# A nanobody against the Rap1a immunity protein

A histidine that directly follows two consecutive prolines marks one end of this site on the Rap1a immunity protein domain-containing protein from Massilia. The rest mixes charged and aliphatic side chains from helices and adjoining loops. All structures and binding effects here were computed, and experiments might show something different.

Target sequence: MTGEQFVRDMVAMPKNDLASLRRERAMGYMDGLLDGTVGVRWCPNGQPVAHELSYEAAEQMKRLPPHQLTGSAAELALSMVSKIYPCPTPGSKP

Starting nanobody: EVQLVESGGGLVQAGGSLRLSCVASGIDLDGAWMAWYRQPPGNERDWVATIIDEDTNYADSVKGRFTVSRDNAKNTLYLQMNSLEPEDTATYYCWDVFDKIWGQGTLVTVSS

Here is the predicted structure of the unmutated complex.
């Protein structure tokens, strides 16, 4: 799913049942992405609310120039979530 | 079938104001994801502003000076440009993000 598709499906007003299904699909995409990368790409330090992260990612992507959203939604979203919920750096020294 | 036509460009002195219009045909702007881009002479197109529903976002270089709006009854997108500077000189384009449609552009020249 591209960033454009993710933003369209999450923030555009749905006008019919198909548009509502696309929103649910985009939320499921985000849920699966977060579940598959927890502890590696992002690390909760509390109890994050997954559906709020979907809307937050869409809001941050919406603020980007639209031409920067032609790539993967997964990488854009993980870049944003990892800044909010960074994984601890190992304590080992060089 | 889908067309976007920009207008309202021209020559304006620094510190002045100008309002651009983008009239759409073949699509309904209600709920559309619309953007303004600009292409300065000899440069690439730069993002200026977006609007989807009532949410607006701006490039840092124009934030606080430019306002994007839309009139759904007239199927028209607007860009109000205030406190214009010579670096705002560019051809301005409206862009339909979902349909990937550009307008023809309107030239804005800001003189010192």
């Amino acid at each position: 799913m591209t960033g454009e598709q993710f933003v369209r499906d999450m923030v555009a007003m749905p006008k019919n049942d198909l548009a509502s299904l696309r929103r649910e699909r985009a939320m499921g995409y985000m849920d699966g992405l977060l579940d598959g990368t927890v502890g590696v790409r992002w690390c909760p330090n509390g109890q994050p609310v997954a559906h709020e992260l979907s809307y937050e990612a869409a809001e941050q992507m919406k603020r980007l120039p639209p031409h920067q959203l032609t790539g993967s939604a997964a990488e854009l979203a993980l870049s944003m979530v990892s800044k909010i919920y960074p994984c601890p750096t190992p304590g080992s020294k060089p | 079938e889908v067309q976007l036509v920009e207008s309202g460009g021209g020559l304006v002195q620094a510190g002045g104001s100008l309002r651009l219009s983008c009239v759409a045909s073949g699509i309904d702007l209600d709920g559309a994801w619309m953007a303004w881009y600009r292409q300065p002479p000899g440069n690439e197109r730069d993002w200026v502003a977006t609007i989807i529903d009532e949410d607006t976002n701006y490039a840092d270089s124009v934030k606080g000076r430019f306002t994007v709006s839309r009139d759904n009854a007239k199927n028209t997108l607007y860009l109000q440009m205030n406190s214009l500077e010579p670096e705002d000189t560019a051809t301005y384009y409206c862009w339909d993000v979902f349909d990937k449609i550009w307008g023809q552009g309107t030239l804005v020249t800001v003189s010192s």

Numbering is sequential along each chain, without an antibody scheme. Initially, the nanobody's framework Y37 hydrogen-bonded to that histidine, H67, while its W47 lay against the target's P65 and P66. All substitutions were in the nanobody, and each candidate was built on and compared with the reference, the best design up to that point.

## CDR2 and the K62 helix

Candidate 1 combined T50→I with D53→M and scored far below the starting design. T50 had only grazed the target's K62 and P66, and D53 its V11. No reliable binding pose emerged, and such light contacts did not explain why.

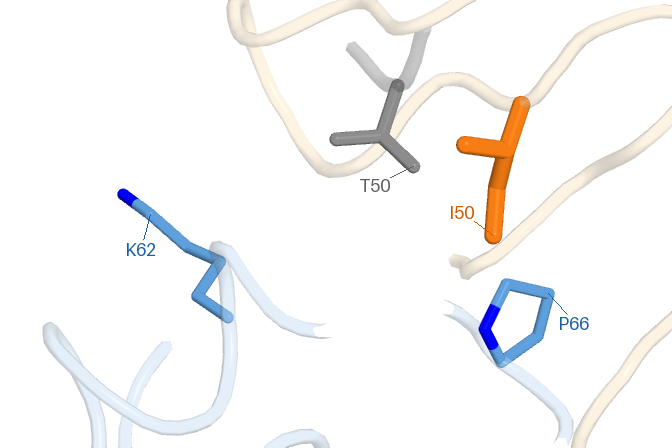
T50→I beside target K62 and P66, with the old side chain in gray, the new one in orange and target residues in blue, as in all close-ups. Throughout, dashed lines are the polar contacts of just the one model drawn; the text follows the consensus of the predictions, so the two can differ.

Candidate 2, D55→S with N57→E, was a better predicted binder and became the reference. D55 had formed a salt bridge with the target's K62, but close to its acidic E59. Serine kept a hydrogen bond to K62, while E57 took over the salt bridge and lay along K62 and R63. Since E57 also sat near E59, the gain may have come from better placement of the charge. The nanobody's D53 also acquired a hydrogen bond to the backbone of target M13.

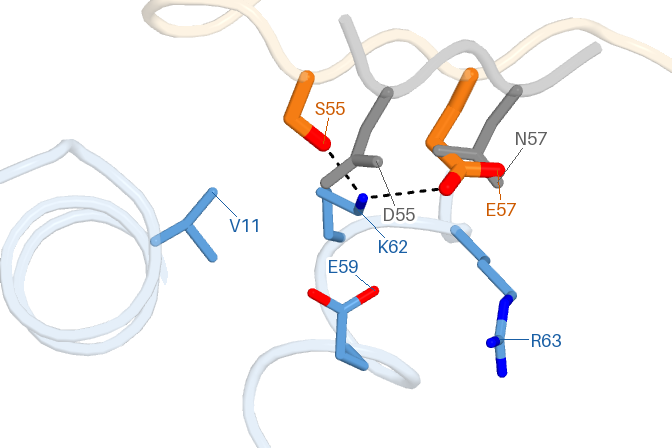
N57→E and D55→S with target V11, E59, K62 and R63.

## Where CDR1 and CDR2 meet the hydrophobic surface

With G31→P, W33→Y, T50→E and S55→D in candidate 3, predicted binding was sharply reduced. The model could not place the nanobody with confidence. Putting acids where T50 had touched target P66 and where S55 had bonded to K62 might have crowded negative charge around the nanobody's E57, but the four effects could not be separated.

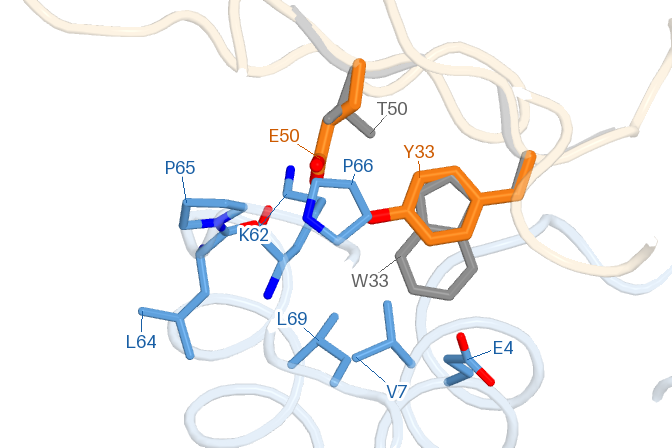
W33→Y and T50→E laid onto the reference pose, near target E4, V7, K62, P66 and L69.

Candidate 4 carried W33→R alone and was expected to be a much weaker binder. The tryptophan had covered the target's E4, V7 and L69, and with arginine no convincing complex formed. A flexible, charged chain was probably a poor replacement for a flat ring on this largely nonpolar patch.

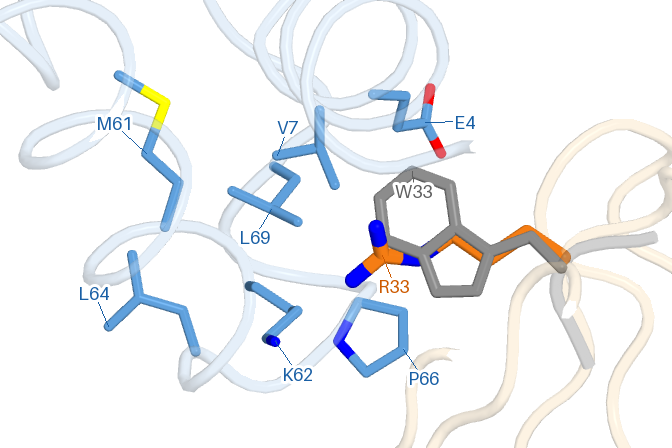
W33→R near target E4, V7, P66 and L69.

G31→T, T50→R, D53→N and W95→H made candidate 5 a far poorer predicted binder. Its pose was unresolved. In the reference, W95 in CDR3 had rested on target P66 and H67, T50 on P66, and D53 on A12. A smaller ring at 95, or an arginine approaching K62 and R63, could each have contributed.

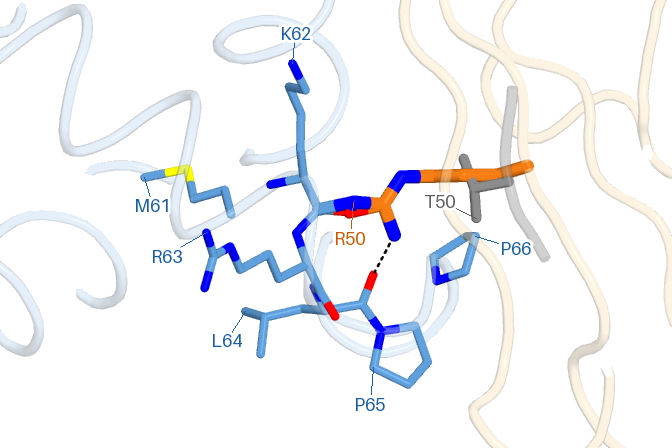
T50→R beside target K62, R63, P65 and P66.

Candidate 6, I52→T, scored far below the reference. The isoleucine had nestled against the target's R8 and V11, whereas the threonine version had no dependable pose. Threonine is also β-branched but shorter and polar, suggesting that the position needed hydrophobic bulk.

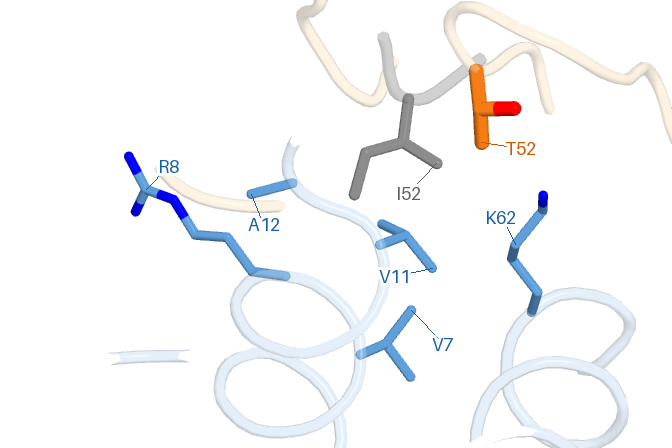
I52→T among target V7, R8, V11, A12 and K62.

Predicted binding was reduced in candidate 7, which paired D53→G with S55→L. Glycine gave up the contact with target A12 and the hydrogen bond to the M13 backbone, and leucine leaned on K62 without being able to hydrogen-bond to it. The nanobody's E57 gained a salt bridge to R63 and moved clear of E59, but this apparently did not make up for the losses.

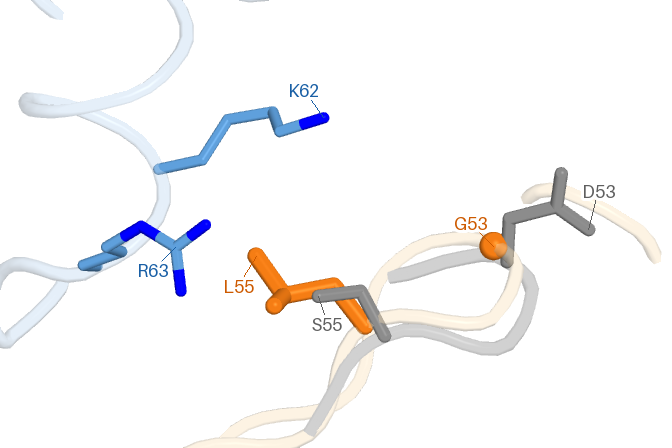
S55→L and D53→G with target K62 and R63, the reference laid onto the new pose.

## Around the target's R8

Candidate 8 introduced F98→E in CDR3 and scored above the reference, which it replaced. The phenylalanine had lain against the target's Q5 and R8, and the glutamate formed a salt bridge with R8. Charge pairing seemed to suit this arginine better than aromatic contact.

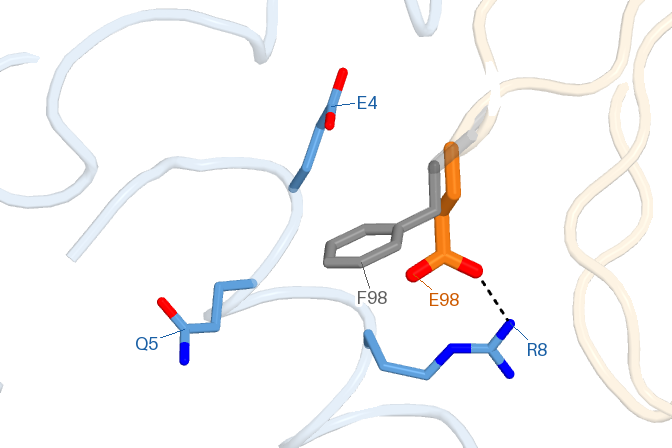
F98→E with target E4, Q5 and R8.

Candidate 9 brought together G31→N, A35→G, T50→V and E57→M, and was expected to bind far more weakly. No trustworthy pose was found. Methionine could not have kept E57's salt bridge to target K62, one plausible cause. However, the other substitutions fell where G31's backbone had bonded to R8 and where A35 and T50 had met P66.

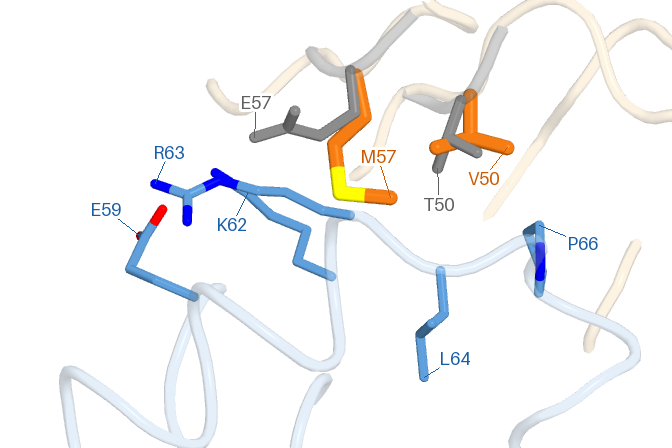
E57→M and T50→V laid onto the reference pose, by target E59, K62, R63 and P66.

The substitution in candidate 10, E98→R, greatly reduced predicted binding. The salt bridge disappeared, and the new arginine scarcely reached the target's R8. With phenylalanine, glutamate and arginine now compared singly, a preference for negative charge was the simplest reading.

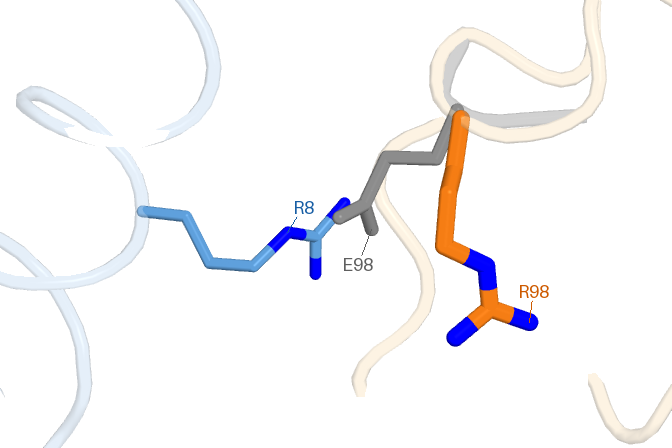
E98→R beside target R8.

Candidate 11, with W33→H, T50→L, W95→S and V97→R, was a much poorer predicted binder. It had no well-defined pose. The original residues at 50, 95 and 97 had all touched target P66, and W33 had covered V7 and L69, so the combination probably disrupted too much nonpolar contact at once.

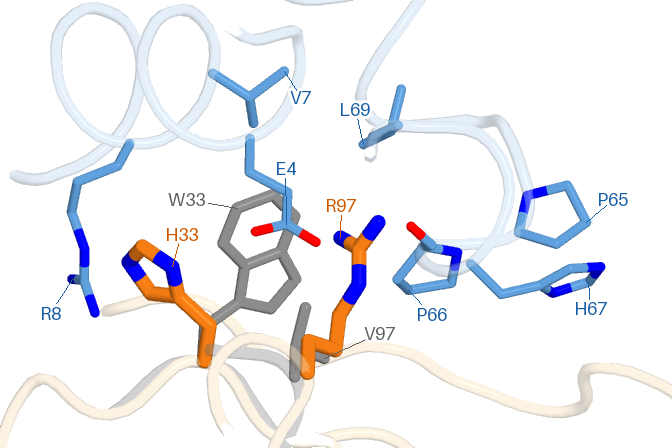
W33→H and V97→R laid onto the reference pose, near target V7, R8, P66, H67 and L69.

## The K15 loop and neighbouring surfaces

G31→D in candidate 12 left predicted binding essentially unchanged and was not carried forward. The aspartate retained the backbone hydrogen bond to target R8 and added a salt bridge to K15. Such a pair may barely repay the cost of taking both charges away from water.

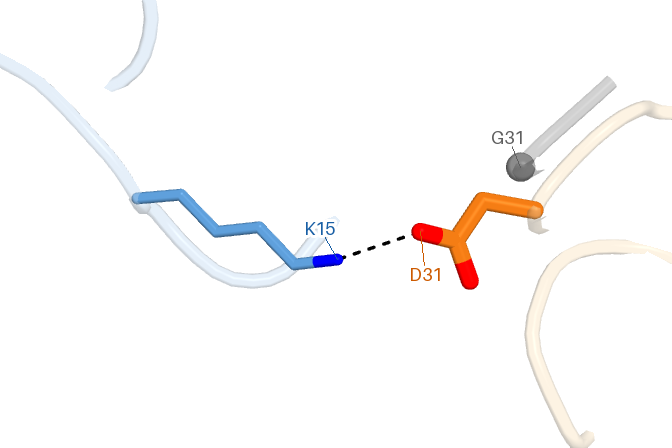
G31→D with target K15.

Candidate 13 combined D30→E, G31→D, W33→Y and I52→L, and was expected to be a stronger binder, so it became the reference. E30 reached the target's K15, where D30 had made no lasting contact, and D31 paired with the same lysine. Y33 kept E4 and V7 but let go of L69. L52 spread across V7, R8, V11 and A12, whereas isoleucine in the preceding reference had engaged only R8.

The broader hydrophobic contact and second acid were plausible contributors, though neither was isolated. Y33 had also appeared in candidate 3, so its effect evidently had to be judged alongside the accompanying substitutions.

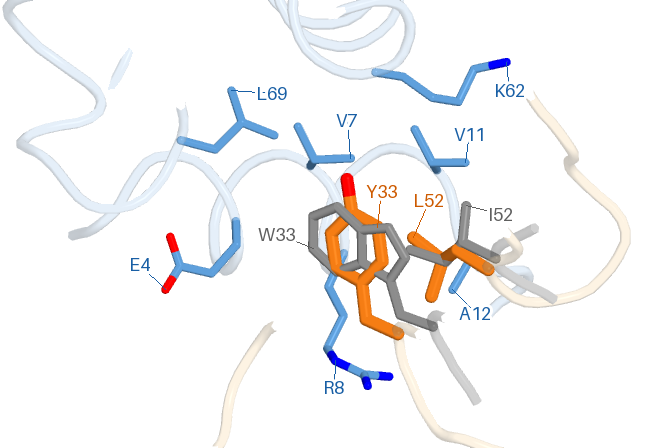
W33→Y and I52→L with target E4, V7, R8, V11, A12 and L69.

Candidate 14, T56→I, scored about level with the reference, which was retained. Neither side chain made steady contact with the target, consistent with a position outside the interface.

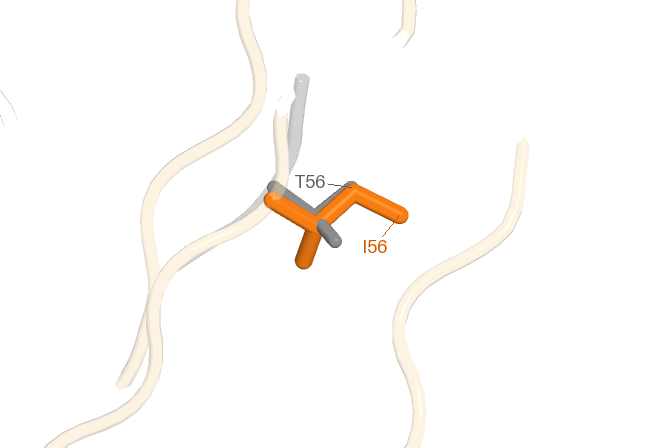
T56→I, with no target residue close enough to be drawn.

For candidate 15, L52→F with E98→D, predicted binding was greatly reduced. Phenylalanine kept the target's R8, V11 and A12 but lost V7. The shorter D98 still paired with R8, but no longer lay along it and sat near the like-charged E4. The nanobody's Y33 also lost V7 and its E30 lost K15, suggesting that one or both substitutions had shifted the fit.

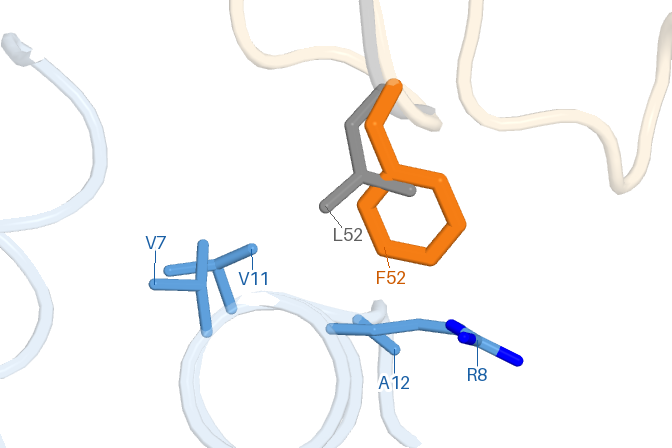
L52→F against target V7, R8, V11 and A12.

Candidate 16 carried D31→M, Y33→W, E57→D and V97→F, and scored far below the reference. Its placement on the target was uncertain. It removed one acid facing K15, shortened the one facing K62, and enlarged two side chains that had touched E4. Tryptophan had served at 33 in earlier references, so any penalty from it presumably depended on its neighbours.

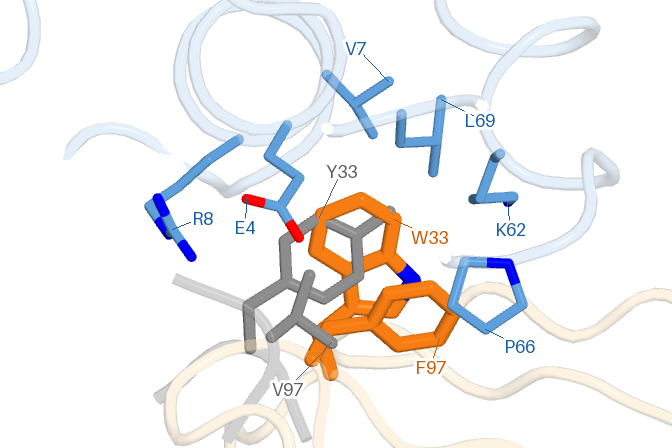
Y33→W and V97→F laid onto the reference pose, near target E4, V7, R8, P66 and L69.

## The whole interface

Candidate 13 was the best design overall, carrying D30→E, G31→D, W33→Y, I52→L, D55→S, N57→E and F98→E. It was a far better predicted binder than the starting nanobody, although confidence in its modelled interface was only moderate.

Final nanobody: EVQLVESGGGLVQAGGSLRLSCVASGIDLEDAYMAWYRQPPGNERDWVATILDESTEYADSVKGRFTVSRDNAKNTLYLQMNSLEPEDTATYYCWDVEDKIWGQGTLVTVSS

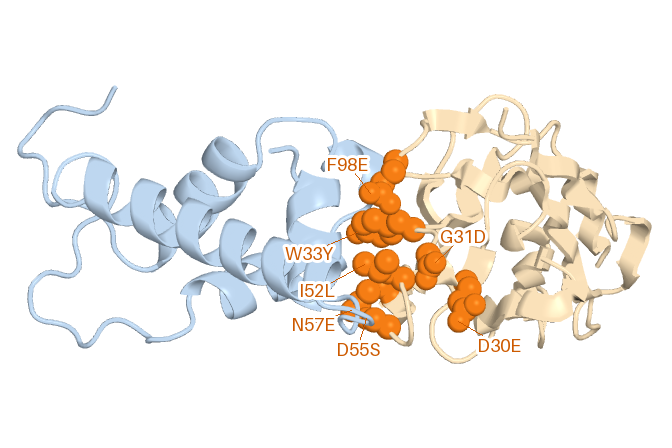
The final complex, with the target in pale blue, the nanobody in pale orange and side chains that differ from the start as orange spheres.

The predictions favored a hydrophobic core bordered by acids that met the target's basic residues. In the core, the nanobody had an aromatic ring at 33 over V7 and a leucine or isoleucine at 52 near R8 and V11. Its Y37, W47, T50, W95 and V97 surrounded the target's P65–H67 segment. Every candidate that altered T50 lost its pose, although all carried other substitutions too.

At the rim, the clearest preference was for glutamate at 98, facing R8. The favored design also had E57 and S55 against K62, D53 at the M13 backbone and K100 paired with E4. Its acids at 30 and 31 faced K15, though D31 alone brought no predicted gain.

The predictions argued most directly against arginine at 33 or 98 and threonine at 52. Less certainly, they disfavored removing the polar groups at 53 and 55 together, or combining a bulky ring at 52 with a shortened acid at 98.